User: An aspartate on a helix of this target, an HPt domain-containing protein from Paracoccaceae, meets a stretch of my nanobody's backbone.

Target: MAAITRLEPSESIAVDCSAVATLFRTHGSLLAEDVLMGHVEQITDRIAALDAAIGTPGCAPIAETARMLSGLATEIGLTSLAHTLTAVAQAETAGNHAAVPALWNRVKRIGDLSLVRLWDMPQLRM

Starting nanobody: QVQLVESGGGLVQAGGSLRLSCAASGRTSGIWILGWFRQAPGKEREFVAAIIPFGVVTYYADSVKGRFTISRDNAKNTVYLQMNSLKPEDTAVYYCAAESFLYYFSLSEENFNYWGQGTQVTVSS

How do they fit together?

Advisor: That is target D112, numbering each chain sequentially rather than by an antibody scheme. It hydrogen-bonds to the binder's CDR2 backbone from F54 to V57, while binder W32 and F105 rest against target W119. All structures and binding outcomes here are computational estimates, and none has been measured.

User: Each round edits the baseline, the best binder so far. What does I52S+V56T+Y103G do?

Advisor: Computed binding goes down. S52 and T56 add hydrogen bonds to target D112, but the pose shifts and binder V57 loses its own. G103 also gives up the tyrosine's contact with target E33.

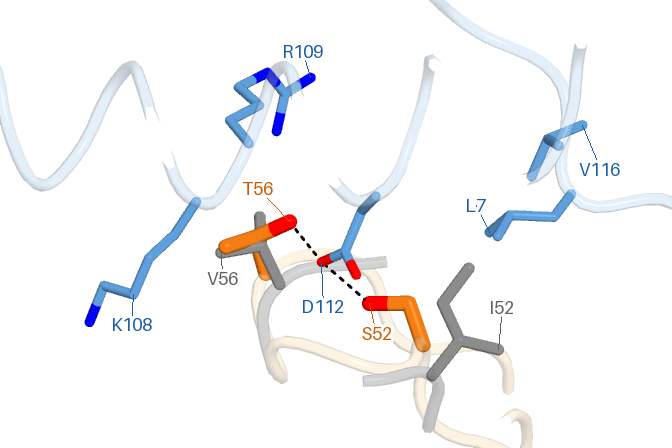
I52S and V56T near target K108, R109 and D112, with old side chains gray, new ones orange and target residues blue. Here and below, any dashes link polar atoms that lie close in one sampled model; the text counts only contacts that most of the models share.

User: And V56S+V57W?

Advisor: Computed binding falls steeply. The valines lie against target K108, R109, D112 and L113, whereas the variant has no reliable placement. Tryptophan may be too bulky here, though either edit could be responsible.

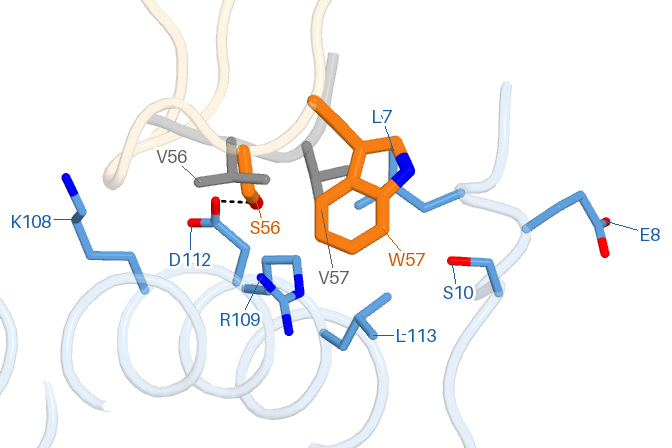
V56S and V57W with target K108, R109, D112 and L113.

User: What about S29R+F54P+Y103R?

Advisor: It sends computed binding far down, and the binder's position becomes uncertain. Baseline F54 nestles among target I47, K108, G111 and L115. Proline lacks a backbone NH to offer target D112, a plausible cause, although the arginines may contribute.

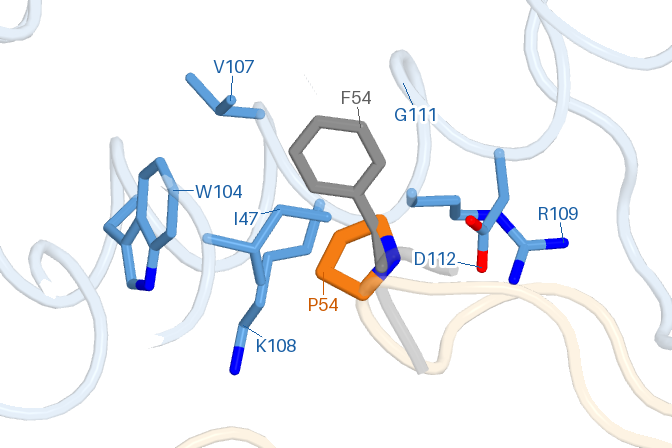
F54P, laid onto the earlier pose, near target I47, K108 and D112.

User: How does G30S+I31S fare?

Advisor: Computed binding goes up, making this the baseline. G30 only grazes the target, and I31 has no steady contact. In their place, S30 hydrogen-bonds to target T44 and D45, and S31 lies against E41 and T44. Small hydroxyl side chains in CDR1 seem to suit this polar helix face.

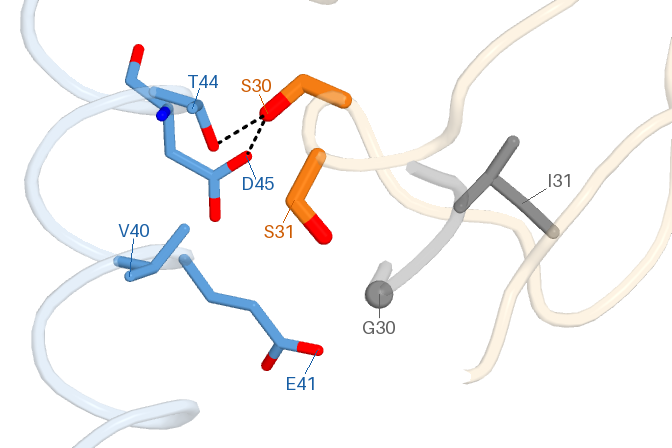
G30S and I31S near target E41, T44 and D45, with the old binder laid onto the new pose.

User: What happens with L102E+Y103T?

Advisor: Computed binding holds level, so the baseline stays. E102 loses leucine's packing and backbone hydrogen bond with target W119, and T103 leaves target E33. Binder F105's backbone bond to W119 goes too, suggesting these particular contacts are dispensable.

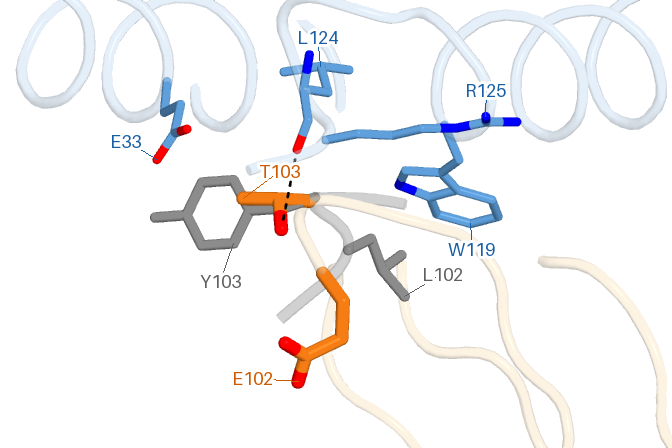
L102E and Y103T with target E33, W119 and R125.

User: And P53T+F105R?

Advisor: There is a large drop in computed binding. T53 trades target W119 for T44, while R105 abandons phenylalanine's place against target V116 and W119. That patch probably prefers nonpolar partners, and new W119 contacts from binder F101 and Y104 do not appear to compensate.

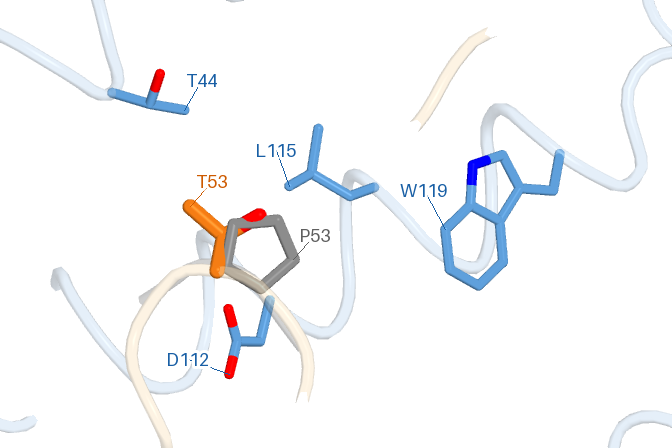
P53T among target T44, D112, L115 and W119.

User: What does S31L+L102I give?

Advisor: Computed binding goes down sharply. L31 loses serine's contacts with target E41 and T44, I102 loses target W119, and binder S30 gives up part of its hold. Leucine may fit poorly where serine sits close to the helix, but the edits' effects cannot be separated.

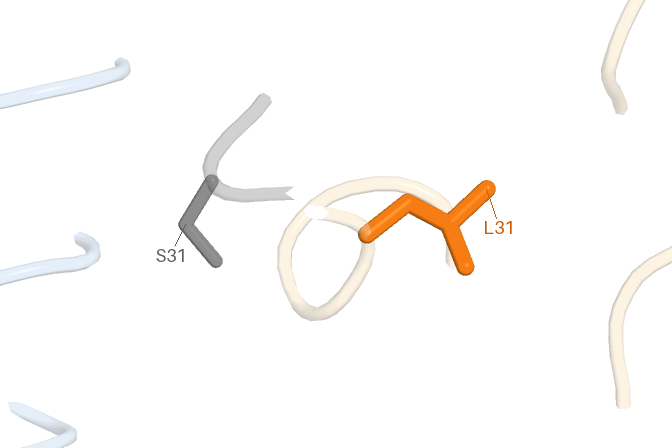
S31L, with the old binder laid onto the new pose and no target residue close enough to draw.

User: How about T28S+F54L+F101K?

Advisor: Computed binding rises, and these edits join the baseline. Unlike T28, S28 hydrogen-bonds to target D45, and binder S31 gains a backbone bond to T44. L54 keeps phenylalanine's contacts except target L115, so an aromatic ring seems unnecessary. Position 101 has no steady contact before or after. The added CDR1 bonds may explain the gain, though no edit is isolated.

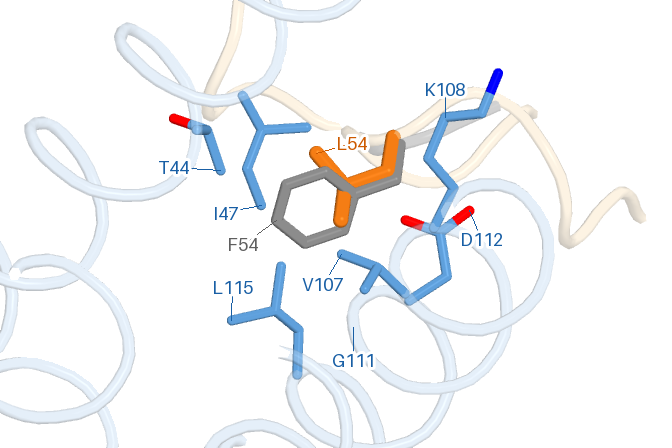
F54L among target T44, I47, K108, D112 and L115.

User: What comes of I52S+L107S?

Advisor: Computed binding drops a long way. S52 hydrogen-bonds to target D112 but loses isoleucine's contact with V116. The pose shifts, and binder V57 parts from target D112 and L113. Since L107 only brushes target I4, lost nonpolar bulk at 52 is the likelier cause.

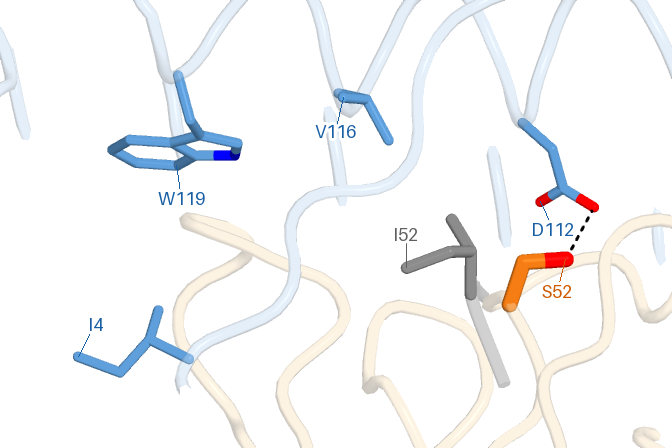
I52S near target D112, V116 and W119.

User: And S30D+G55S+F105S?

Advisor: Computed binding plunges, leaving no dependable pose. D30 puts a negative charge where serine bonds to target D45, which probably repels it. S55 may crowd the turn around target D112, and S105 removes the ring that meets target W119.

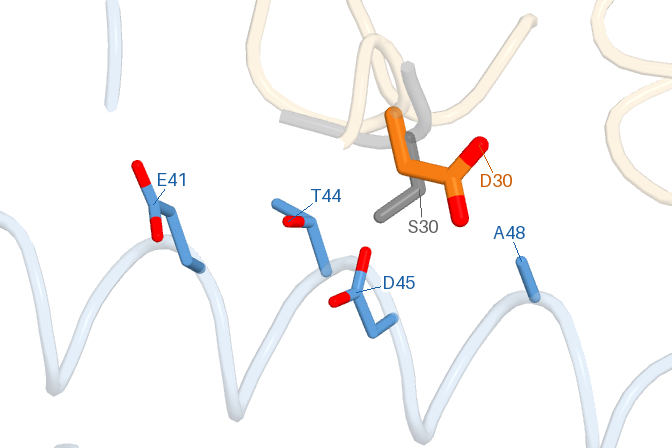
S30D with target E41, T44, D45 and A48.

User: What about S28Q+Y59F+Y104S?

Advisor: This round lowers computed binding. Q28 loses serine's hydrogen bond to target D45. F59 keeps target L7 and adds V116, and S104 still touches target R125. The missing bond is a reasonable suspect, though the smaller side chain at 104 could matter too.

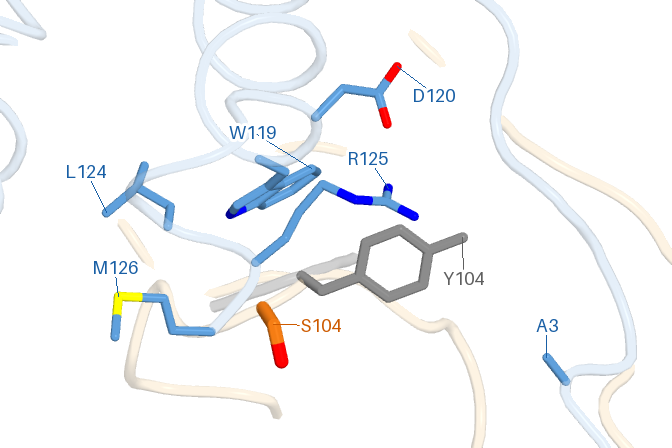
Y104S near target W119, L124 and R125.

User: How does W32Y+L102A+L107S do?

Advisor: Computed binding goes far down. A102 loses target M37 but keeps W119, position 32 has no steady contact either way, and 107 stays peripheral. Those local changes explain little, but binder S30 loses its hold on target T44 and the D45 backbone, suggesting an indirect disturbance of CDR1.

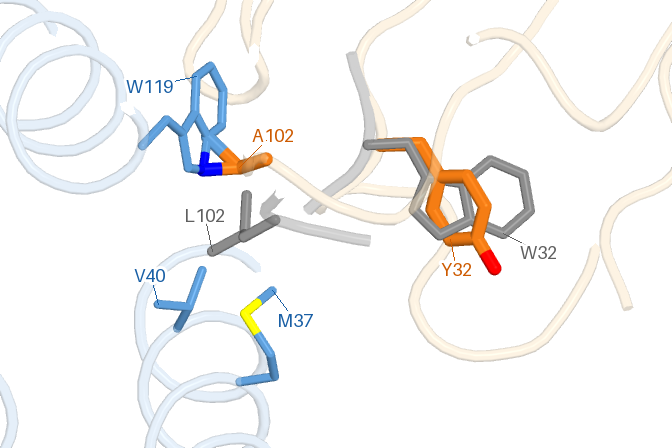
W32Y and L102A with target M37, V40 and W119.

User: And I52S+Y104R+F105D?

Advisor: Computed binding declines. R104 only skims target R125, and D105 loses target W119, while binder K101 gains a salt bridge to target E33. As in the other rounds with S52, the pose shifts and binder V57 leaves target D112, so isoleucine probably helps seat CDR2.

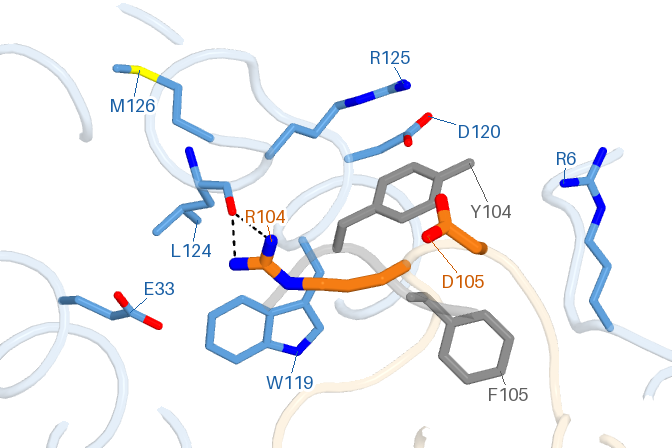
Y104R and F105D with target R6, W119, L124 and R125.

User: What does V56T+L102A do?

Advisor: Computed binding is about unchanged, and the baseline stands. Threonine, shaped like valine, keeps the packing against target K108 and R109 and adds hydrogen bonds to D112 and the K108 backbone. A102 loses target M37 but gains a backbone bond to W119. The new bonds may merely replace ones to water.

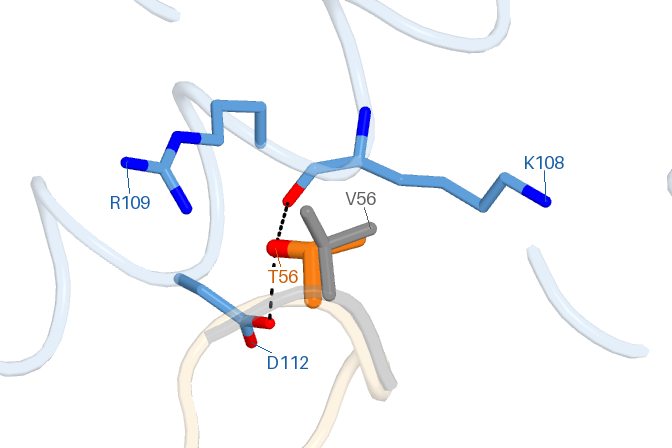
V56T beside target K108, R109 and D112.

User: And V56T+L102A+Y104R?

Advisor: Again computed binding stays level, and the edits are not kept. T56 adds its bond to target D112, A102 touches W119 but not M37, and R104 lies against target R125 and M126. Only Y104R distinguishes this from the previous round, so arginine seems tolerated there.

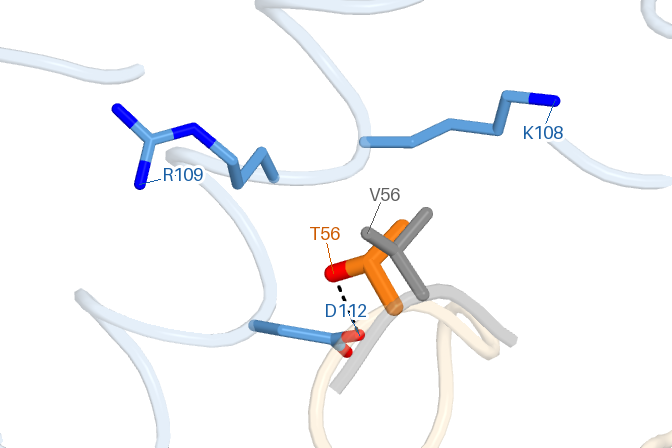
V56T in this variant, with target K108, R109 and D112.

User: What about S30D+G55K?

Advisor: Computed binding falls heavily, and no trustworthy pose emerges. Aspartate again replaces the serine that bonds to target T44 and D45, while lysine replaces the glycine beside target D112. Charge repulsion and a distorted turn are both plausible, but these substitutions are not tested apart.

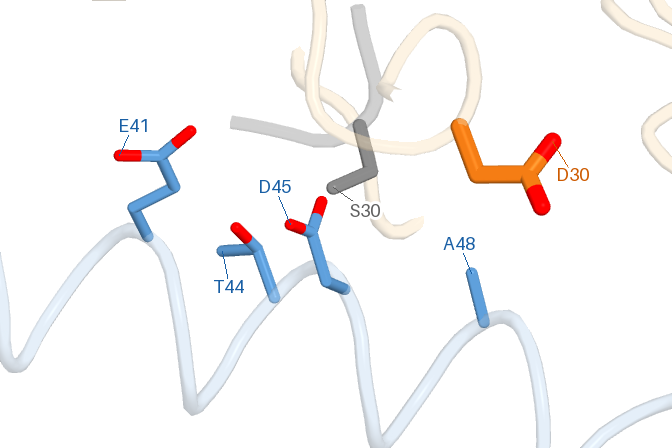
S30D in this variant, near target E41, T44 and D45.

User: Which design comes out best, and what does this target want?

Advisor: The best carries T28S+G30S+I31S+F54L+F101K, with a confidently predicted interface and computed binding far above the start.

Its sequence: QVQLVESGGGLVQAGGSLRLSCAASGRSSSSWILGWFRQAPGKEREFVAAIIPLGVVTYYADSVKGRFTISRDNAKNTVYLQMNSLKPEDTAVYYCAAESKLYYFSLSEENFNYWGQGTQVTVSS

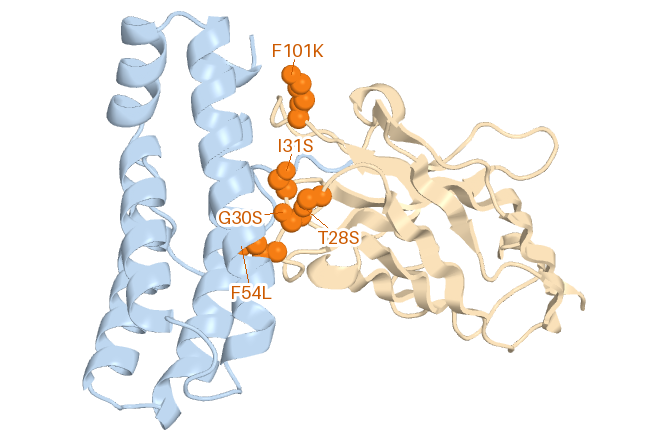
The final complex, with the target pale blue, the binder pale orange and side chains that differ from the start as orange spheres.

The predictions favor a binder whose backbone at 54 to 57 wraps target D112, with isoleucine at 52, proline at 53, leucine or phenylalanine at 54, glycine at 55, valine or threonine at 56 and valine at 57. They also favor small polar serines at 28, 30 and 31 facing target E41, T44 and D45, and phenylalanine at 105 against target W119. Binder positions 102 to 104 accept more variety.

Because the edits come in groups, the cautions are inferences. The predictions argue against an acid at 30, bulk at 31 or 57, proline at 54, replacing G55, and polar side chains at 52 or 105. An extra hydrogen bond to target D112 appears to be a poor trade if it unseats the loop already there.